Q: The target is the addiction module antidote protein from unclassified Betaproteobacteria.

Target sequence: MAAAYLEAAIEDGDQGALMMALRHVAQAQGGVAEIARRSHLSREATYRMLSKDGNPELRSFTALLAGAGLRLSVRPMESRVKKAA

Starting nanobody, numbered sequentially along the chain: EVQLVESGGGVVQPGGSLRLSCAASGFTFTGYGTYWYRQAAGIERELIANIILNFFTYYVDSVKGRFTISRDNSENTMYLQMNSLRAEDTGLYYCAASRVVLTQAWPPLYWGQGTLVTVSS

Backbone model:
């Protein structure tokens, strides 16, 4: 459900709409602050990124998706990301 | 039918510039991650740049600052502007595309036929 919703926003091609769609997913999953916590991002930065004018770096965007239980199917990502479960 | 067609390859002197194009049919790039790969003789095909969601870009270190990837979704075309070309940039350049999904699935990576770039003095 969240994946299909966000995938439709991706196909729309509008960055601001995508960030707002991710905000709606976050709100449905316990709130933006909870997604920030899961994503290891500050609450302030997360609210800013999940806005019409949000412009996150790819690593922050993928972290937000991971906090929402999603994976971005792109090749390849920079190898700086490391962490154990 | 998904089809990717590259163009713009050719012979150029070191220090020169080329602009590659990749035109897509059968889909629109807006839902896709799109990629430039290259393959030199005797070497495995390597990713050199990508653009996803029309705004996230990545480059390998060997081309950073010299190559610029861009997309024009209204023309359904991706570009690679190659400046300050070197002999080691010689190779076959491929456009590739894959649908962006947010599940554990890995959609197929579609390939063009390639366009040849030769950098020689």
């Amino acid at each position: 459900m969240a994946a299909a919703y966000l995938e439709a926003a991706i196909e729309d091609g509008d960055q601001g709409a995508l960030m707002m769609a991710l905000r709606h997913v976050a709100q449905a999953q316990g709130g933006v602050a909870e997604i920030a916590r899961r994503s290891h991002l500050s609450r302030e930065a997360t609210y800013r990124m999940l806005s019409k004018d949000g412009n996150p770096e790819l690593r922050s965007f993928t972290a937000l998706l991971a906090g929402a239980g999603l994976r971005l199917s792109v090749r390849p990502m920079e190898s700086r990301v490391k962490k154990a479960a | 039918e998904v089809q990717l067609v590259e163009s713009g390859g050719g012979v150029v002197q070191p220090g020169g510039s080329l602009r590659l194009s990749c035109a897509a049919s059968g889909f629109t790039f807006t839902g896709y991650g799109t990629y430039w790969y290259r393959q030199a003789a005797g070497i495995e095909r390597e990713l050199i740049a990508n653009i996803i969601l029309n705004f996230f870009t990545y480059y390998v270190d060997s081309v950073k600052g010299r190559f610029t990837i861009s997309r024009d979704n209204s023309e359904n075309t991706m570009y690679l502007q190659m400046n300050s070309l070197r002999a080691e940039d010689t190779g076959l350049y491929y456009c590739a595309a894959s649908r962006v999904v947010l599940t554990q699935a890995w959609p197929p990576l579609y390939w063009g036929q390639g366009t040849l770039v030769t950098v020689s003095s």

A: All structures and outcomes here are computed predictions, untested by experiment.

Q: What does G31->H/N50->L do to the nanobody?

A: It is predicted to weaken binding. In the baseline, G31 in CDR1 grazes target I10 and E11, and N50 in CDR2 grazes target R75 and P76. Histidine may crowd its site, but the mutant has no reliable pose to confirm that.

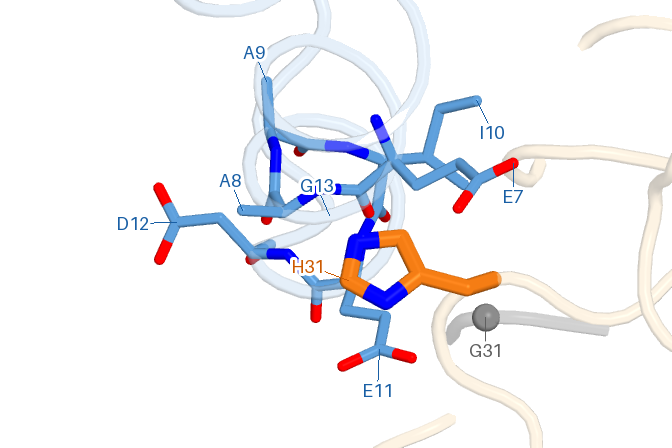
G31->H overlaid on the baseline pose, with the old residue gray, the new one orange and target E7 to G13 blue. Only one of the repeated predictions is pictured each time, with dashes for its possible hydrogen bonds; the text follows the consensus of the predictions, so the two can differ.

Q: And F55->T/W106->Y?

A: Predicted affinity decreases sharply, and the binding mode becomes uncertain. F55 in CDR2 rests against target Q15, while W106 in CDR3 covers target S73, V74 and R75. Both replacements are smaller and probably bury less surface.

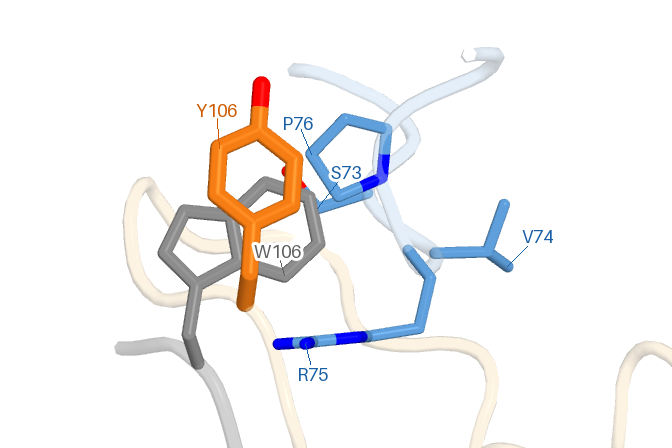
W106->Y beside target S73 to P76.

Q: How does I52->L/V101->S fare?

A: It is predicted to bind more weakly, with no dependable placement. I52 in CDR2 touches target V74, and V101 in CDR3 hydrogen-bonds to target S73 through its backbone. Serine could keep those bonds, so altered packing or loop shape may be responsible.

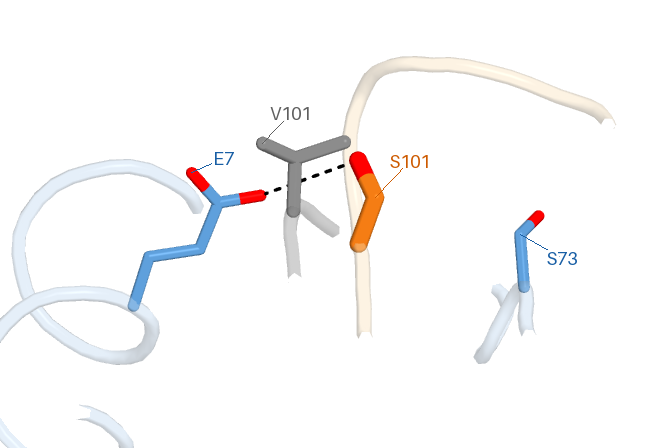
V101->S with target E7 and S73.

Q: What about F56->I/W106->G?

A: That mutant is far less likely to bind, by the model, and its contacts are unresolved. F56 in CDR2 normally lies against target P56, E57, L58 and F61. Isoleucine may fit there differently, while glycine removes the whole side chain covering target S73 to R75.

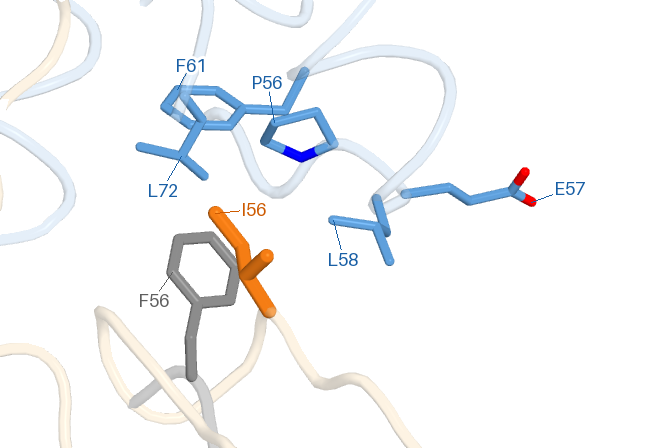
F56->I among target P56, E57, L58, F61 and L72.

Q: What happens with V101->S/W106->D?

A: Predicted affinity falls steeply, leaving no convincing complex. Aspartate might seem a partner for target R75, but it cannot supply tryptophan's broad packing face. The serine may contribute too.

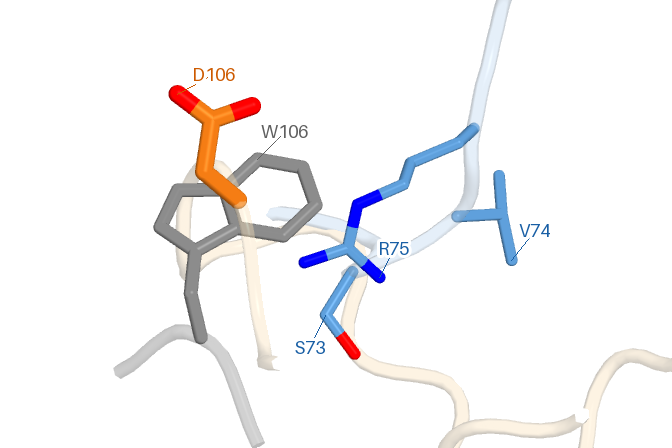
W106->D overlaid on the baseline pose near target S73, V74 and R75.

Q: And I52->N/R99->T?

A: This pair is predicted to weaken binding greatly. R99 in CDR3 forms a salt bridge with target E11 and a backbone hydrogen bond to target S73. Threonine removes the charge, and asparagine puts a polar group beside target V74. Either could hurt, though the new pose is too uncertain to tell.

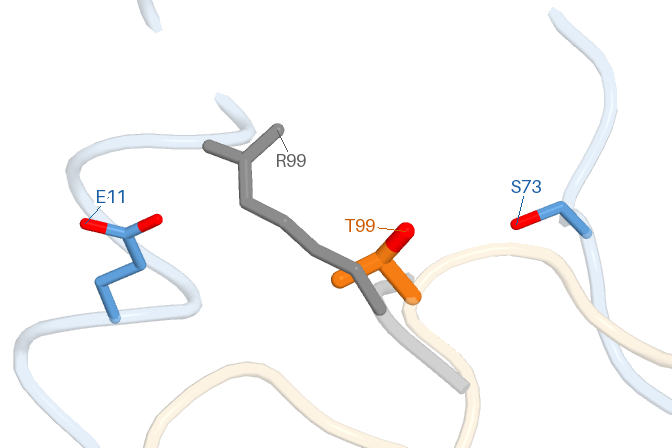
R99->T on the baseline pose, with target E11 and S73.

Q: What does Y58->D/Q104->G do?

A: It is predicted to bind more tightly and becomes the baseline. In CDR2, Y58 leans on target L58, whereas D58 contacts target M77 and forms a salt bridge with target R80. In CDR3, Q104 has no consistent partner, and G104 just brushes target R71. The charge pair is a plausible cause, but glycine's flexibility may also help.

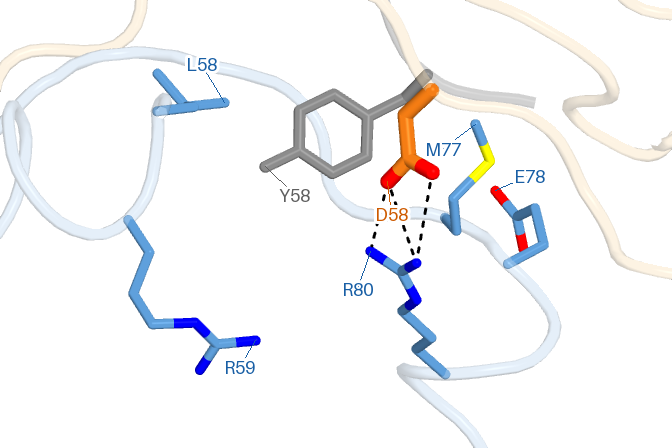
Y58->D with target L58, R59, M77, E78 and R80.

Q: How about Y59->F/V101->N?

A: Predicted affinity is essentially unchanged, so the baseline stays. Either ring at CDR2 position 59 only skims target M77. N101 loses valine's contact with target E7 but keeps the backbone bonds to target S73, suggesting that valine is not essential. Nearby, binder T103 gains a backbone bond with target R71, and binder W106 trades target V74 for P76.

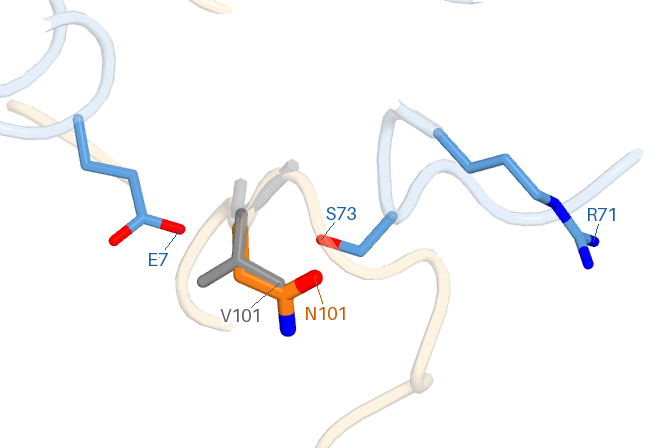
V101->N beside target E7, R71 and S73.

Q: And F55->R/V101->H?

A: The mutant is predicted to bind much more weakly and cannot be placed reliably. Arginine replaces the ring against target Q15 with a flexible, charged chain, and histidine may be too bulky beside the backbone pairing with target S73.

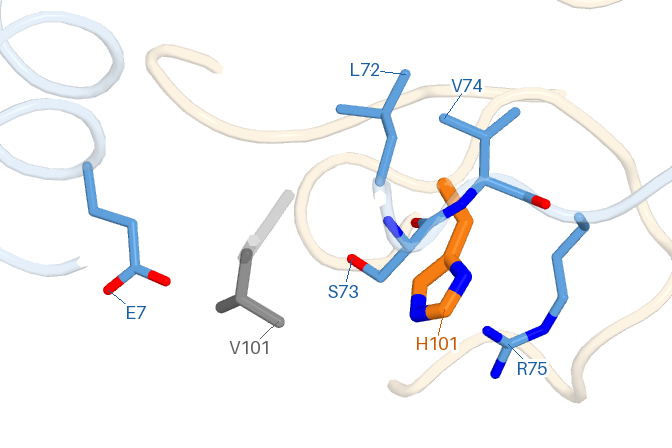
V101->H superimposed on the baseline pose by target E7 and L72 to R75.

Q: What comes of Y35->L/D58->W?

A: Predicted affinity decreases greatly, with no clear binding mode. Y35 in CDR1 lies against target R75 and hydrogen-bonds to its backbone. Leucine's side chain cannot make that bond, and tryptophan cannot keep the salt bridge to target R80, so both are suspects.

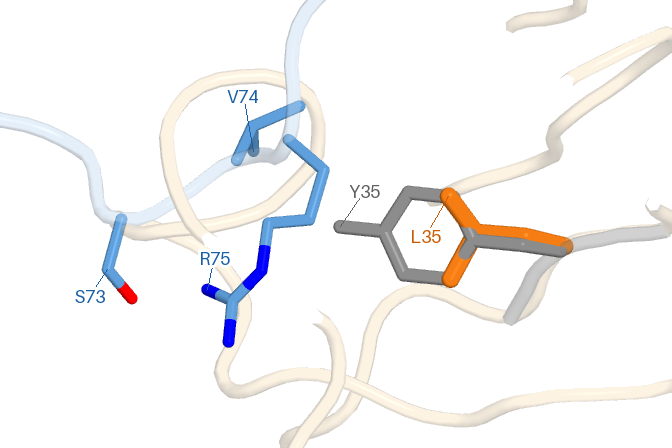
Y35->L on the baseline pose beside target S73, V74 and R75.

Q: What about Y35->R/Y59->P?

A: By the model, it is much less likely to bind. No trustworthy structure emerges, but arginine would bring a like charge toward target R75, and proline could distort the binder's backbone near target M77.

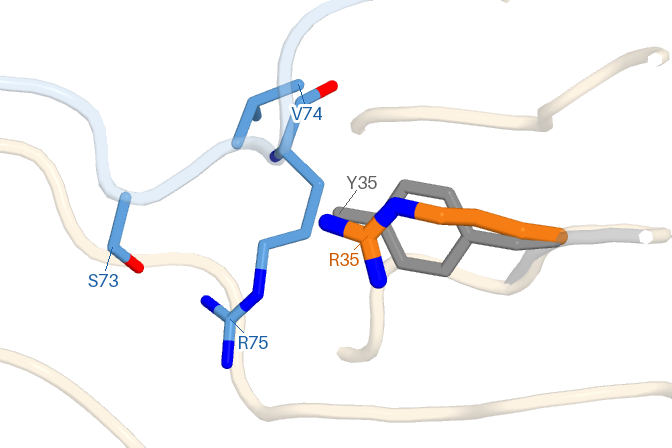
Y35->R overlaid on the baseline pose at target S73 to R75.

Q: And Y35->A/W106->P?

A: It is predicted to weaken binding. A35 loses tyrosine's hold on target R75, and P106 touches only that arginine, where tryptophan also covers target S73 and V74. Binder V100 and V101 pick up packing on those two residues, apparently too little to compensate. Binder F56, D58 and R99 also lose contacts with target P56, M77 and S73, respectively.

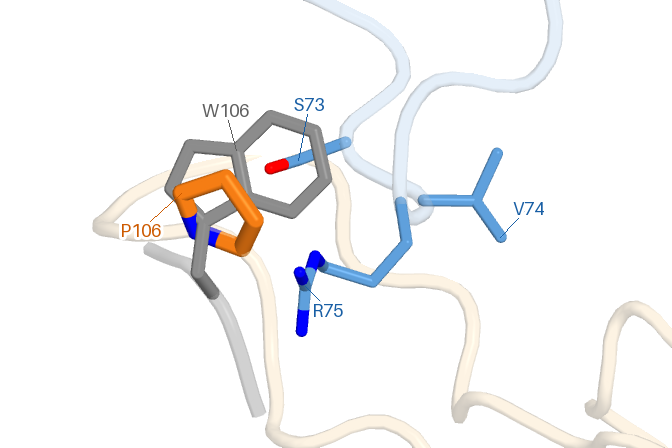
W106->P against target S73, V74 and R75.

Q: How does G31->A/V101->S do?

A: Predicted affinity drops heavily, and the pose is undetermined. Glycine's faint contact with target I10 and E11 hardly explains so large a loss. CDR1 may need its backbone freedom, or serine may poorly support the pairing with target S73.

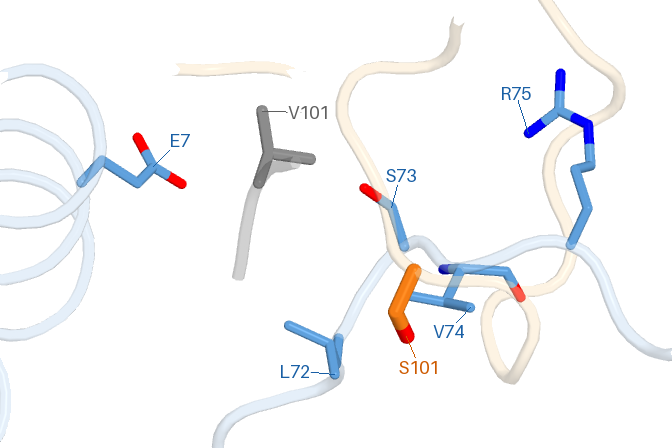
V101->S on the baseline pose near target E7 and L72 to R75.

Q: What of Y35->R/Y59->W?

A: It is predicted to bind far more weakly, without a credible pose. Arginine again replaces the ring against target R75 with a potentially repulsive charge, though the larger tryptophan near target M77 could share the blame.

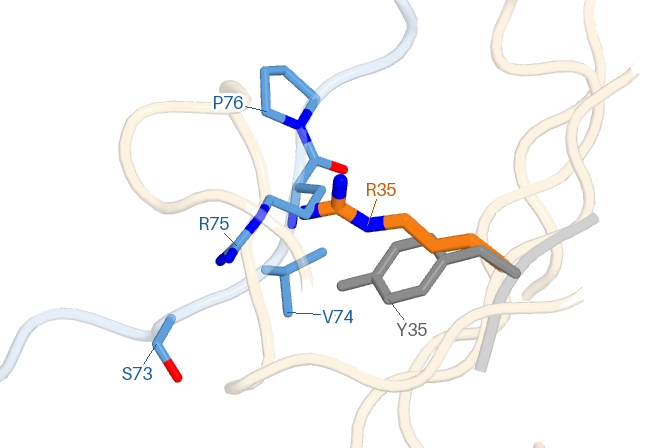
Y35->R superimposed on the baseline pose with target S73 to P76.

Q: And G31->N/N54->D?

A: This mutant is far less likely to bind, by the model, and its contacts are unclear. N54 in CDR2 has no stable target contact to lose. Every mutant enlarging G31 has fared poorly, which suggests little room near target I10 and E11, although each carries a second mutation.

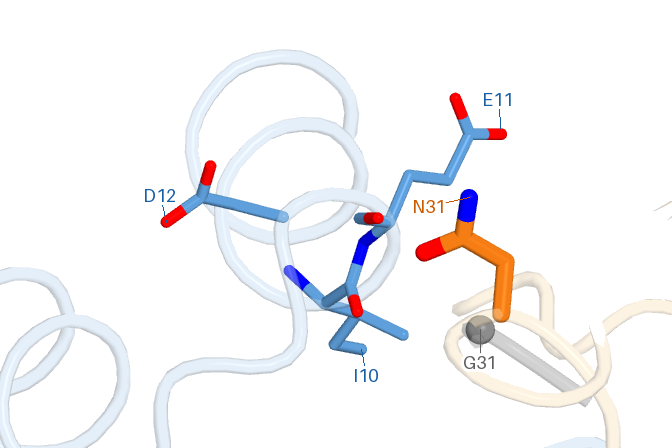
G31->N overlaid on the baseline pose by target I10, E11 and D12.

Q: What does G33->I/F56->L do?

A: It is predicted to strengthen binding greatly and becomes the baseline. G33 in CDR1 makes no lasting contact, whereas I33 reaches target V74, plausibly filling a hydrophobic gap. L56 keeps phenylalanine's contacts with target P56, L58 and F61, but not E57. Binder I52 shifts from target V74 to L58 and L72, binder L53 gains target G13, and binder L102 loses target I10. Neither mutation can be credited alone for this repacking.

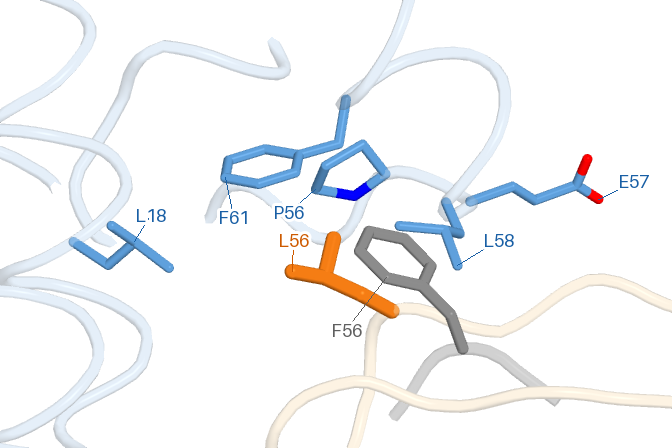
F56->L among target L18, P56, E57, L58 and F61.

Q: And V101->N/L102->E?

A: Predicted affinity decreases sharply, with no reliable complex. L102 in CDR3 nestles among target A3, L6, E7, L65 and L72, with backbone bonds to target E7 and R71. Glutamate would put a charge in this largely hydrophobic pocket, next to another acid. Since V101->N is tolerated in an earlier mutant, L102->E is the likelier cause.

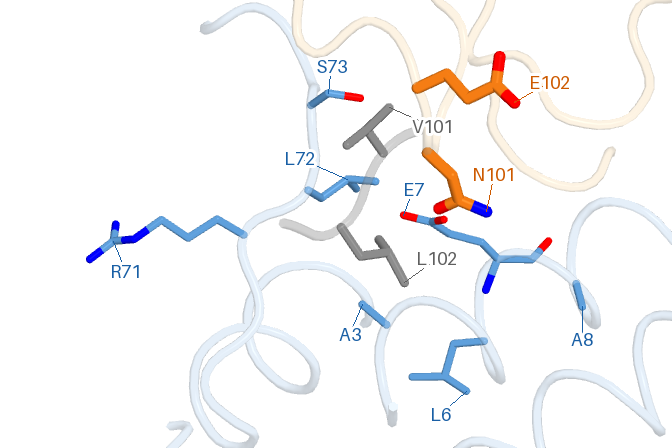
V101->N/L102->E on the baseline pose, with target A3, L6, E7 and R71 to S73.

Q: Which design ranks best overall?

A: The one carrying G33->I/F56->L/Y58->D/Q104->G. It is predicted to bind far more tightly than the start, and its interface is modelled with confidence.

Its sequence: EVQLVESGGGVVQPGGSLRLSCAASGFTFTGYITYWYRQAAGIERELIANIILNFLTDYVDSVKGRFTISRDNSENTMYLQMNSLRAEDTGLYYCAASRVVLTGAWPPLYWGQGTLVTVSS

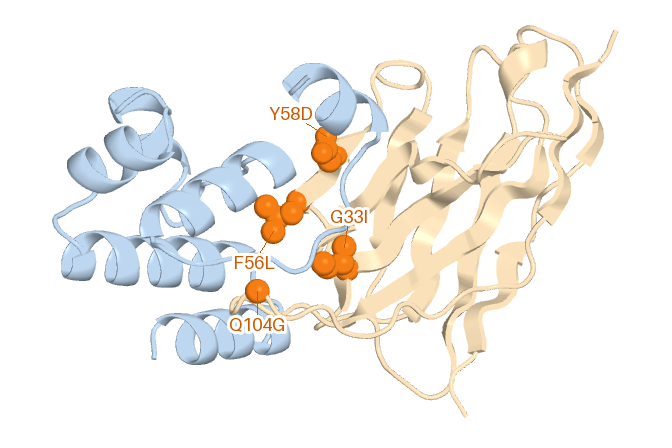
The final complex, with the target pale blue, the binder pale orange and side chains that differ from the start as orange spheres.

Q: What does this target want from a binder?

A: The predictions favor backbone pairing surrounded by hydrophobic packing. Binder V101, L102 and G104 bond to the backbone of target R71 and S73, while the leucine fills the neighboring pocket. Aromatic Y35 and W106 on the binder cover target V74 and R75. Aliphatic side chains suit binder positions 33, 52 and 56, facing target V74, L72, L58 and F61, and binder F55 lies across target Q15, L18, M19 and P56. An acid at binder position 58 finds an arginine, target R59 in the final design.

Because the mutations come in pairs, advice on single positions is an inference. Still, the predictions argue against putting a charge at binder position 102, replacing its Y35, F55 or W106, or enlarging its G31.